The target was an SCP2 domain-containing protein from Actinomycetota, possibly a single domain of it. Its site combined helices bearing exposed leucines with neighbouring loops, and the binder was a 115-residue nanobody.

Target sequence: MSPGSGSESVAEPSGITALIDGLVRQNLRRDPTRRLLRADVVTIEAVDADVSVSILPSDGGIAVVDGRDPGARVVVSASSTKLLELAGAPLRFGLPDVFSRAGRAVIGDLLARRIRVRGLVRHLGTVRRLTVLLSAR

Starting nanobody: QVQLQESGGGLVQPGGSLRLSCAASGSISSILAVGWYRQPPGKQREWVATIFSNGRIFYADSVKGRFAISRDNAKNTVYLQMNDLKPEDTAVYYCNAIQKKSNSWGQGTQVTVSS

Backbone model:
């Protein structure tokens, strides 16, 4: 590739990874109780960008890295735009608020499978904590 | 592949304004989103604002109401208008373009807010 690729390093994070890392850091500064538990390993797939991002809780905080994690107990798959719409939706009990237009839109996207969440039922606690962690509200 | 070039950084007094530019060239037809990020001295890179190809815009809390991201499709350039600058806005500012199968960062432009 050209020298201007900006990437002698193959470790440059994707823009989606950098965005998610930014939201995580911002939200933990605002409210440290928006934490994940240690077992809450999550992968987010931005299907339009063909990029996956994993969120890995640790004793020293939360790591946000490129790629899928095979140990993820929750996998969220959607377009980049739908992921941001989910982050902007009002929440009730850590889930999209059905009494708001934006929350109903997210629920409609789940029903239409425009947003897919593996582990939604089995790991609802992880899903709730993830939703709160990544909320832009 | 897309090449990004930031410009518009500099030294400015608190309360001042700057407009950063992120000019895209190369294979620009596949860009899904352009975002601005910043790395303050001694700190990790943090997200500032993103504009998606469908026109949707999102801002970090720390800049909401002070910064405005916009796009000029004729010039293939994304702008970050930064108003009411504060010393904590001092950082190297980077733009990033998200494309299918690829990810491009600019080289960065220094913004220093100091009396």
């Amino acid at each position: 590739m050209s020298p201007g690729s900006g990437s002698e390093s193959v470790a440059e994070p994707s823009g989606i990874t950098a965005l998610i890392d930014g939201l995580v850091r911002q939200n933990l500064r605002r409210d440290p109780t928006r934490r994940l538990l240690r077992a809450d390993v999550v992968t987010i797939e931005a299907v339009d960008a063909d990029v996956s991002v994993s969120i890995l809780p640790s004793d020293g905080g939360i790591a946000v890295v490129d790629g899928r994690d095979p140990g993820a107990r929750v996998v969220v798959s959607a377009s980049s735009t739908k992921l941001l719409e989910l982050a902007g939706a009002p929440l009730r009990f850590g889930l999209p608020d059905v009494f708001s237009r934006a929350g109903r839109a997210v629920i409609g996207d789940l029903l239409a499978r425009r947003i897919r969440v593996r582990g939604l039922v089995r790991h609802l606690g992880t899903v709730r904590r993830l939703t709160v962690l990544l909320s832009a509200r | 592949q897309v090449q990004l070039q930031e410009s518009g950084g500099g030294l400015v007094q608190p309360g001042g304004s700057l407009r950063l530019s992120c000019a895209a060239s190369g294979s620009i037809s596949s860009i899904l989103a352009v975002g601005w990020y910043r790395q303050p001295p001694g700190k990790q890179r943090e997200w500032v604002a993103t504009i998606f190809s469908n026109g949707r815009i999102f801002y970090a809390d720390s800049v909401k109401g002070r910064f405005a991201i916009s796009r000029d499709n004729a010039k293939n350039t994304v702008y970050l208008q930064m108003n009411d600058l504060k010393p904590e806005d001092t950082a190297v500012y980077y733009c990033n373009a998200i494309q299918k199968k690829s990810n491009s960062w600019g080289q960065g432009t220094q913004v220093t807010v100091s009396s």

Residues are numbered sequentially along each chain, not by an antibody scheme. The structures and binding effects described here, however plausible, were computed and not measured.

At the start, the nanobody's first binding loop, CDR1, met the target's Asp48 and Ala49. CDR2 lay against target Ser80 and Leu84, and CDR3 against target Ser14 to Ile16. The nanobody's framework also contributed, along the target's stretch from Glu12 to Arg30. This design was the first baseline.

## Candidate 1

The binder received phenylalanine in place of Leu32, valine in place of Ile98 and isoleucine in place of Asn103. Leu32 had rested on target Asp48 and Ala49, and Ile98 on target Gly15 and Ile16. Asn103 had touched target Ser14 and hydrogen-bonded to the Gly15 backbone.

These substitutions yielded a binder predicted to grip far less firmly than the baseline. No reliable pose emerged. Isoleucine's side chain cannot hydrogen-bond, which may have contributed.

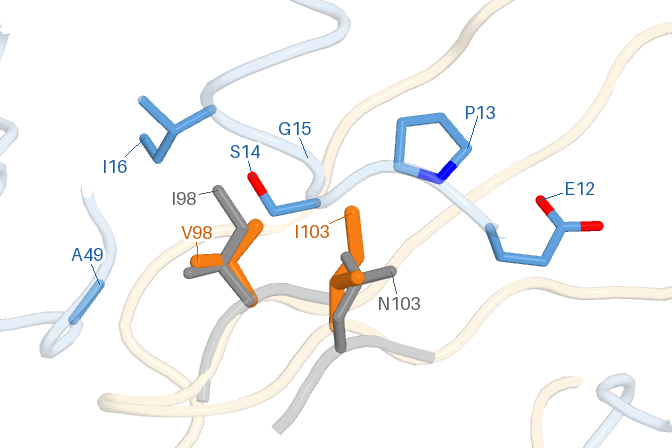
Ile103 and Val98 laid onto the baseline pose near target Glu12 to Ile16, with old side chains gray, new ones orange and target residues blue. In every panel, a dashed line is a polar contact in that particular model; the discussion ignores those that don't recur across predictions.

## Candidate 2

Glycine went in place of Leu32, asparagine in place of Phe52 and valine in place of Asn96. Leu32 had covered target Asp48 and Ala49, Phe52 had covered target Ser80 and Leu84, and Asn96 had grazed target Gly15.

The prediction classed this mutant as strongly affinity-reducing. It could not be placed with confidence, though removing two hydrophobic contacts at once was a plausible cause.

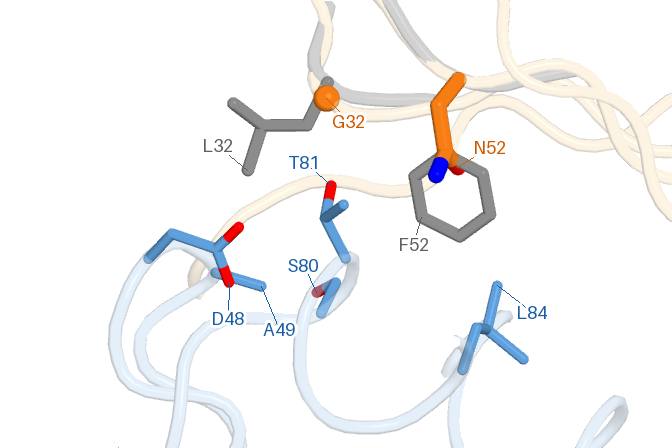
Asn52 and Gly32 laid onto the baseline pose beside target Asp48, Ala49, Ser80 and Leu84.

## Candidate 3

Glutamate was put in place of both Asn54, which had brushed target Thr81, and Asn103, which had engaged target Ser14 and Gly15.

With this pair, the binder was predicted to hold more firmly, and it became the baseline. Glu103 kept the contact with target Ser14 and the bond to the Gly15 backbone, while Glu54 only skimmed target Leu84. The pose shifted, bringing the binder's Trp105 onto target Gly15 and breaking the bond from its Gln44 to target Arg25. Neither glutamate could be credited alone.

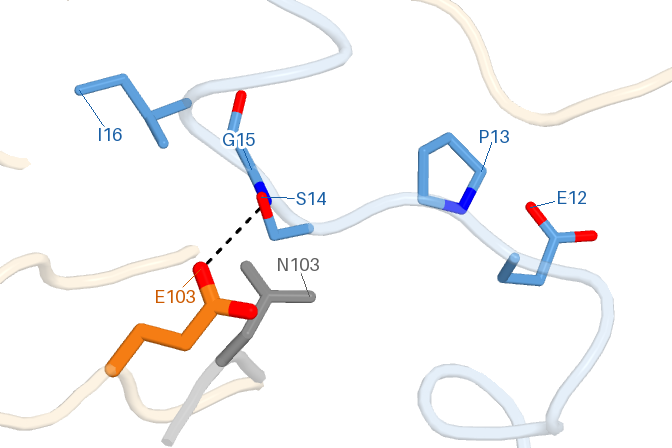
Glutamate in place of Asn103, beside target Glu12 to Ile16.

## Candidate 4

This candidate had glutamine in place of Arg56 and leucine in place of both Phe58 and Gln99. Arg56 and Phe58 had leaned on target Leu84, the arginine also bonding to its backbone. Gln99 had just reached target Ala49.

The result was a binder expected to grip more firmly, and all three substitutions were carried forward. Gln56 and Leu58 stayed against target Leu84, without the hydrogen bond, and Leu99 remained peripheral. Leucine may have fitted better than a rigid ring, but no added contact explained the gain.

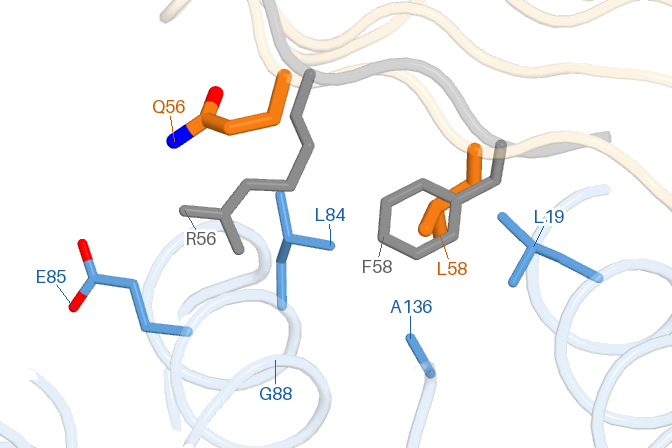
Leu58 and Gln56 near target Leu19, Leu84, Glu85 and Ala136.

## Candidate 5

Tyrosine stood in place of Leu58, a neighbour of target Leu84, and glutamate in place of Tyr59, which had grazed target Gln26.

By prediction, the mutant was affinity-reducing. Tyr58 reached target Ala136 as well as Leu84, and Glu59 stayed marginal. Touching more residues need not mean fitting better, although the new charge could also have been responsible.

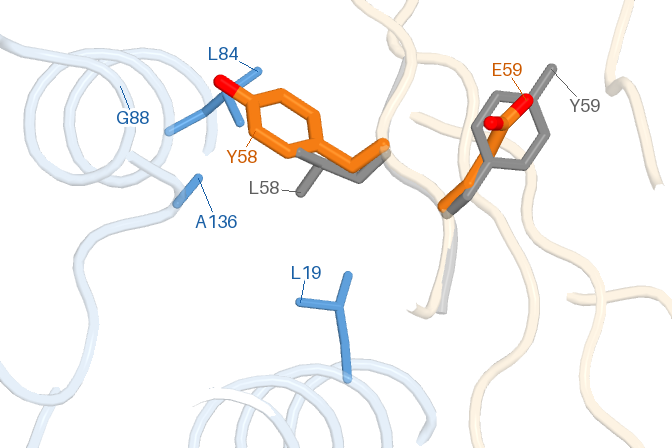
Tyr58 and Glu59, with target Leu19, Leu84, Gly88 and Ala136.

## Candidate 6

The substitutions were isoleucine in place of Leu32, glycine in place of Tyr59 and alanine in place of Glu103. On the target, the old residues had respectively covered Asp48 and Ala49, brushed Gln26, and bonded to Gly15.

With these, the modelled binder held far less firmly. Ile32 kept leucine's partners, but Ala103 could not bond to the target's Gly15 backbone, and the binder's Tyr37 lost its bond there too. Losing both probably mattered.

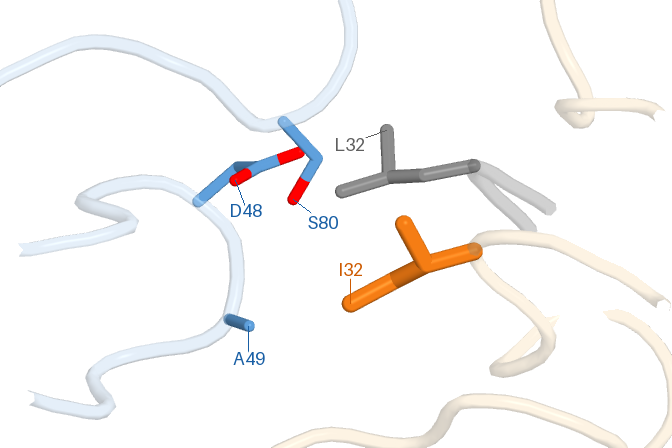
Isoleucine in place of Leu32, beside target Asp48, Ala49 and Ser80.

## Candidate 7

Two starting residues returned: asparagine in place of Glu54, which had no stable contact, and phenylalanine in place of Leu58, which had lain on target Leu84.

This yielded a binder computed to grip less firmly than the baseline. Asn54 found no partner, Phe58 met target Ala136 instead of Leu84, and the binder's Gln56 also left that leucine. Poorer coverage of target Leu84 was the likely cost.

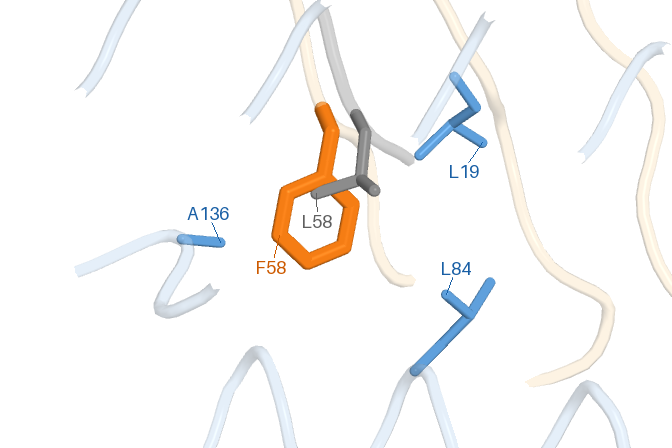
Phenylalanine in place of Leu58, among target Leu19, Leu84 and Ala136.

## Candidate 8

Aspartate went in place of Leu32, phenylalanine in place of Tyr59 and glutamine in place of Asn96. Leu32 had sat against target Asp48 and Ala49, while the others had skimmed target Gln26 and Gly15, respectively.

The computed classification was affinity-reducing. Phe59 and Gln96 remained marginal, but Asp32 lay close to the target's Asp48, where the two negative charges probably repelled each other.

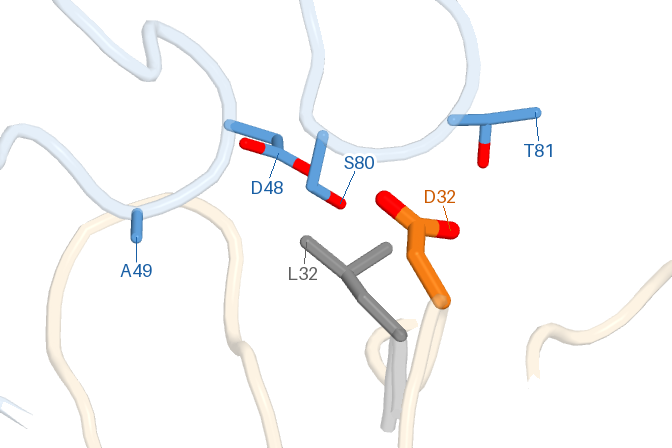
Aspartate in place of Leu32, near target Asp48, Ala49, Ser80 and Thr81.

## Candidate 9

The binder took leucine in place of Gln56, glutamate in place of Leu99 and histidine in place of Glu103. On the target, these positions had respectively pressed on Leu84, grazed Ala49 and bonded to Gly15.

So altered, it was predicted to hold far less firmly. Leu56 still met target Leu84, but His103 lacked the backbone bond, and Glu99 brought negative charge toward target Asp48. Either could have hurt.

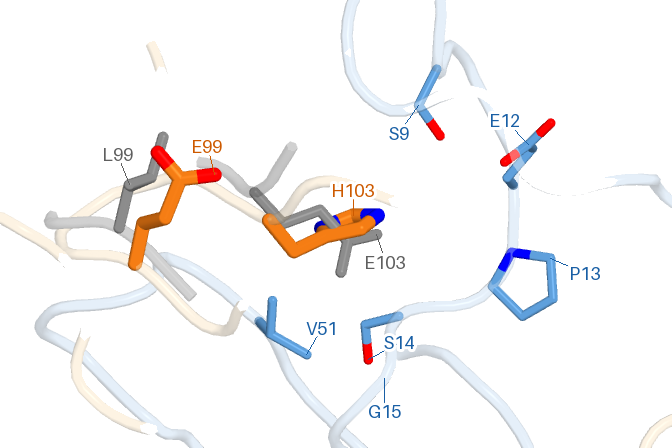
His103 and Glu99, with target Glu12 to Gly15 and Val51.

## Candidate 10

Alanine was put in place of Ile31 and Ser53, neither in steady contact with the target, and serine in place of Phe52, which had rested on target Leu84.

The substitutions yielded a binder predicted to grip more firmly, and it became the baseline. The alanines made no steady contact, and Ser52 only brushed target Thr81 and Leu84. However, the binder's Thr50, Glu54 and Leu58 gained contacts with target Leu84, Thr81 and Ala136, respectively. Removing the ring may have let CDR2 settle closer.

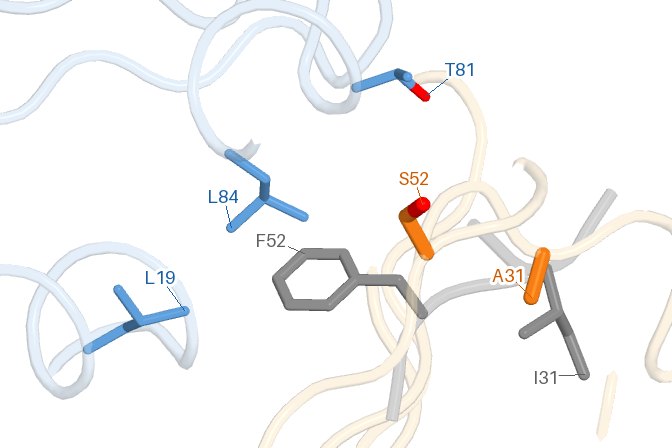
Ser52 and Ala31, with target Leu19, Thr81 and Leu84.

## Candidate 11

Threonine stood in place of Tyr59, which had grazed target Gln26, and tyrosine in place of Glu103, the partner of target Ser14 and Gly15.

This mutant was predicted to be affinity-reducing. Tyr103 still touched target Ser14 but bonded to the backbone of Glu12 instead of Gly15, perhaps a poor exchange. The binder's Lys64 also lost its bond to target Ala136.

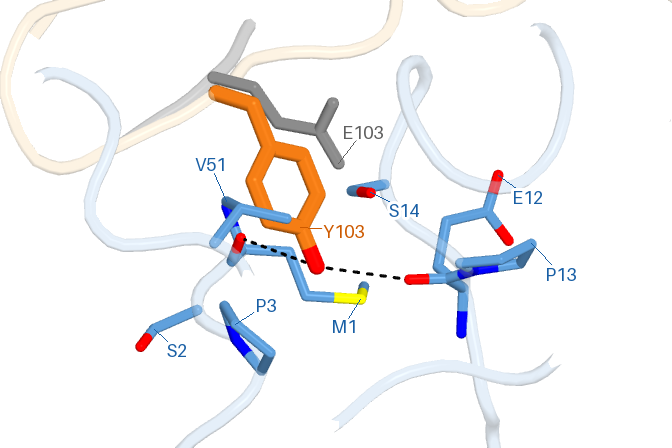
Tyrosine in place of Glu103, near target Glu12, Pro13 and Ser14.

## Candidate 12

This candidate carried histidine in place of Leu32, which had covered target Asp48 and Ala49, and valine in place of Thr50, which had touched target Leu19 and Leu84.

With both, the binder was expected to hold about as firmly, and the baseline was kept. His32 retained target Asp48, while Val50 retained both leucines, probably because valine and threonine are so similar in shape.

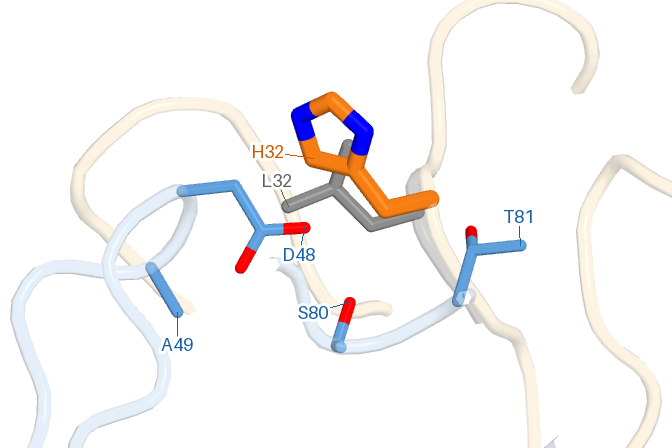
Histidine in place of Leu32, beside target Asp48, Ala49, Ser80 and Thr81.

## Candidate 13

Arginine returned in place of Gln56, phenylalanine in place of Leu58 and asparagine in place of Glu103. Gln56 had met target Leu84 and Glu85, Leu58 target Leu84 and Ala136, and Glu103 target Ser14 and Gly15.

These reversions gave a binder modelled as gripping less firmly. Arg56 scarcely reached target Leu84, and Asn103 lacked the Gly15 bond it had made in the starting design. Such losses apparently outweighed gains that included Phe58 touching target Gly88 and a salt bridge from the binder's Lys101 to target Asp50.

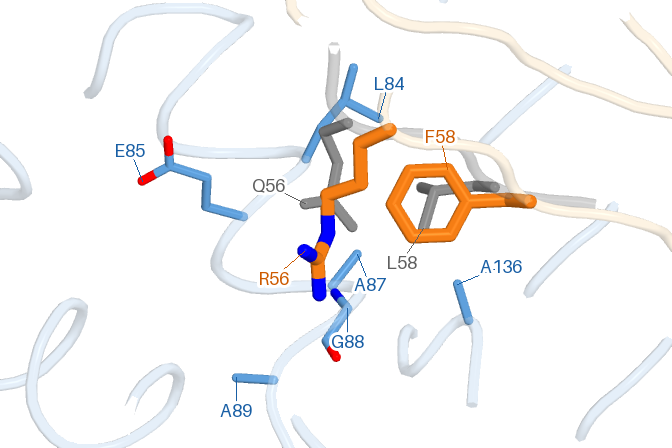
Phe58 and Arg56 near target Leu84, Glu85, Gly88 and Ala136.

## Candidate 14

Isoleucine went in place of both Leu32 and Glu103, and tyrosine in place of Lys100. Leu32 had covered target Asp48 and Ala49, Glu103 had bonded to target Gly15, and Lys100 had skimmed target Asp48.

The prediction was strongly affinity-reducing. Ile32 moved to target Ser80 and Thr81, Ile103 moved to target Ala49, and Tyr100 had no stable partner. CDR2 lost contacts too, suggesting that the binder had slipped, possibly for want of the bond at 103.

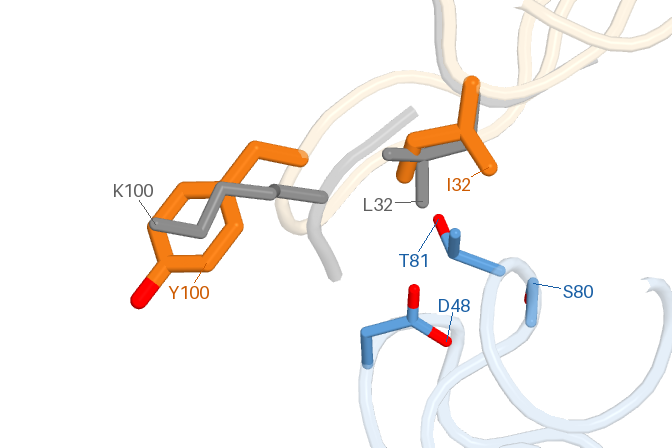
Ile32 and Tyr100 near target Asp48, Ser80 and Thr81, with the baseline laid onto the new pose.

## Candidate 15

The binder received proline in place of Leu32, serine in place of Thr50 and aspartate in place of Asn96. Their target neighbours had been, in turn, Asp48 and Ala49, Leu19 and Leu84, and, faintly, Gly15.

With these substitutions, the predicted hold was less firm. Pro32 and Asp96 kept the same neighbours, but Ser50 hardly reached the two leucines. Threonine's methyl group may have been missed, which would fit the earlier tolerance of valine.

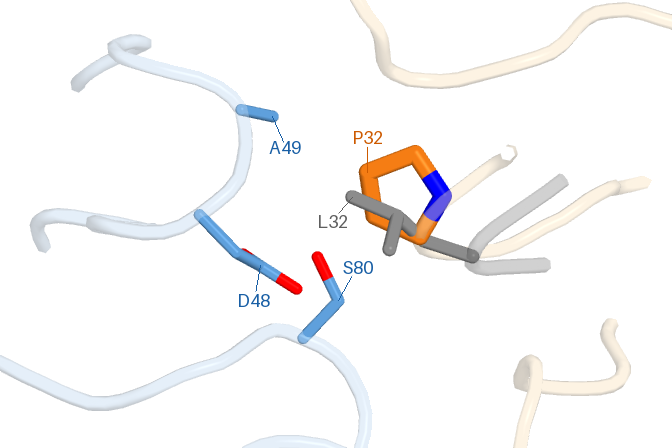
Proline in place of Leu32, beside target Asp48, Ala49 and Ser80.

## Candidate 16

Isoleucine stood in place of Asn96, which had grazed target Gly15, and phenylalanine in place of Glu103, which had bonded to that glycine's backbone.

The pair yielded a binder predicted to grip far less firmly. There was no dependable pose to inspect, but two hydrophobic side chains would plausibly be poor partners for exposed polar backbone.

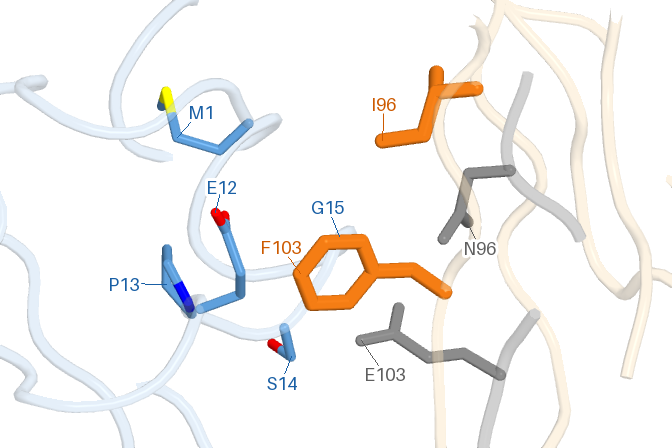
Phe103 and Ile96, with target Met1 and Glu12 to Gly15.

## Candidate 17

Phenylalanine went in place of Ala33, methionine in place of Ser52 and glutamine in place of Asn96. All had touched the target only lightly: Ala33 at Leu84, Ser52 at Thr81 and Leu84, and Asn96 at Gly15.

The mutant was computed to be strongly affinity-reducing. Phe33 reached target Ile16 and Ser80, and Met52 reached target Leu84, but the binder's Thr50, Glu54 and Lys64 each lost a contact. The added bulk may have propped the surfaces apart.

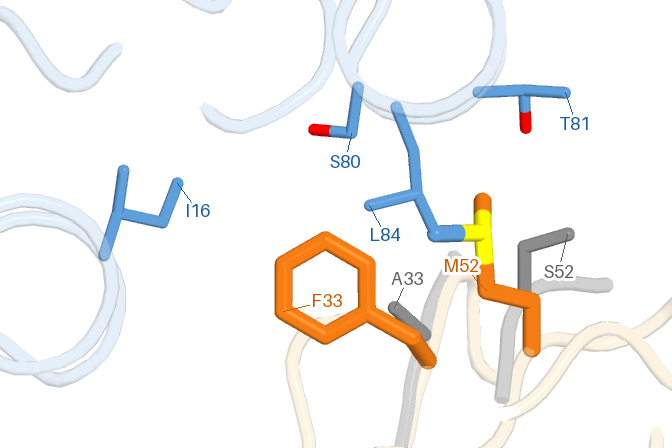
Phe33 and Met52 among target Ile16, Ser80, Thr81 and Leu84.

## Candidate 18

Valine was put in place of both Ala33 and Ile98, and asparagine in place of Tyr59. Ile98 had rested on target Ile16, while Ala33 and Tyr59 had brushed target Leu84 and Gln26, respectively.

With these, the modelled binder held about as firmly, so the baseline stayed. Val98 still met target Ile16, Val33 and Asn59 were marginal, and the binder's Ser52 gained a bond to target Thr81. The main contacts seemed little disturbed.

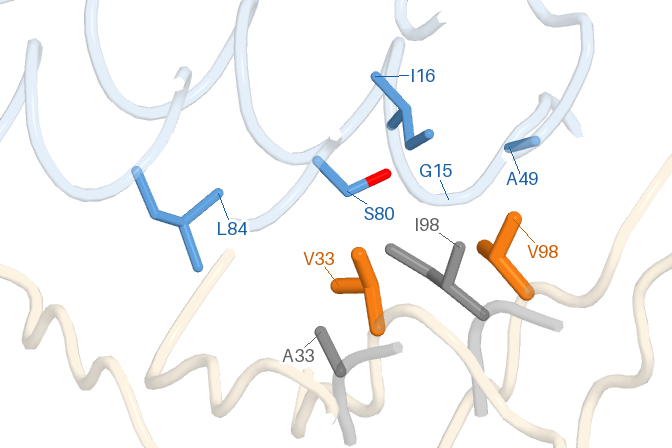
Val98 and Val33 near target Gly15, Ile16, Ser80 and Leu84.

## The resulting design

Candidate 10 was the best overall, with far stronger predicted binding than the start. It combined Glu54 and Glu103 from candidate 3, Gln56, Leu58 and Leu99 from candidate 4, and its own Ala31, Ser52 and Ala53.

Final sequence: QVQLQESGGGLVQPGGSLRLSCAASGSISSALAVGWYRQPPGKQREWVATISAEGQILYADSVKGRFAISRDNAKNTVYLQMNDLKPEDTAVYYCNAILKKSESWGQGTQVTVSS

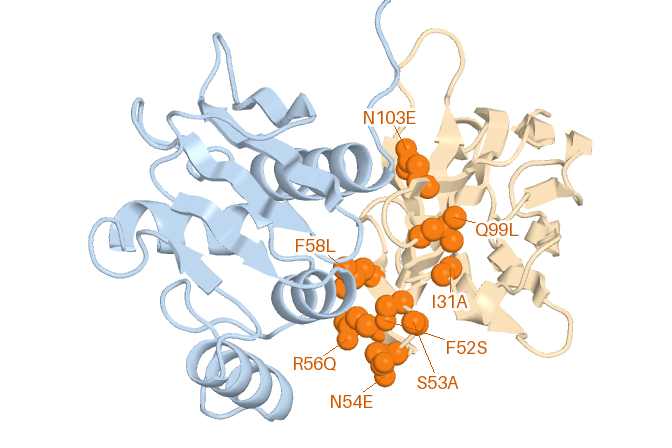
The whole final complex, with the target pale blue, the binder pale orange and side chains that differ from the start as orange spheres.

The predictions favored a binder that hydrogen-bonded to the target's Gly15 backbone through Tyr37 and Glu103. Every candidate that replaced Glu103 fared worse, although each carried other substitutions too. Around target Leu84 they favored moderate side chains: threonine or valine at binder position 50, glutamine at 56 and leucine at 58, with small residues at 33 and 52.

Elsewhere, the binder's Leu32 covered target Asp48 and Ala49, with histidine tolerated, and isoleucine or valine at 98 met target Ile16. Its Trp47 lay on target Leu19 and Leu23, its Asp61 engaged target Gln26 and Arg30, and its Lys101 paired backbones with target Ala49, though these three were never varied.

The predictions argued against negative charge beside target Asp48, aromatic rings at binder position 58, bulk at 33 and 52, and losing the Gly15 bond from 103. Replacing the binder's Asn96 also always accompanied weaker predicted binding. Because substitutions always came in groups, each of these preferences remained an inference.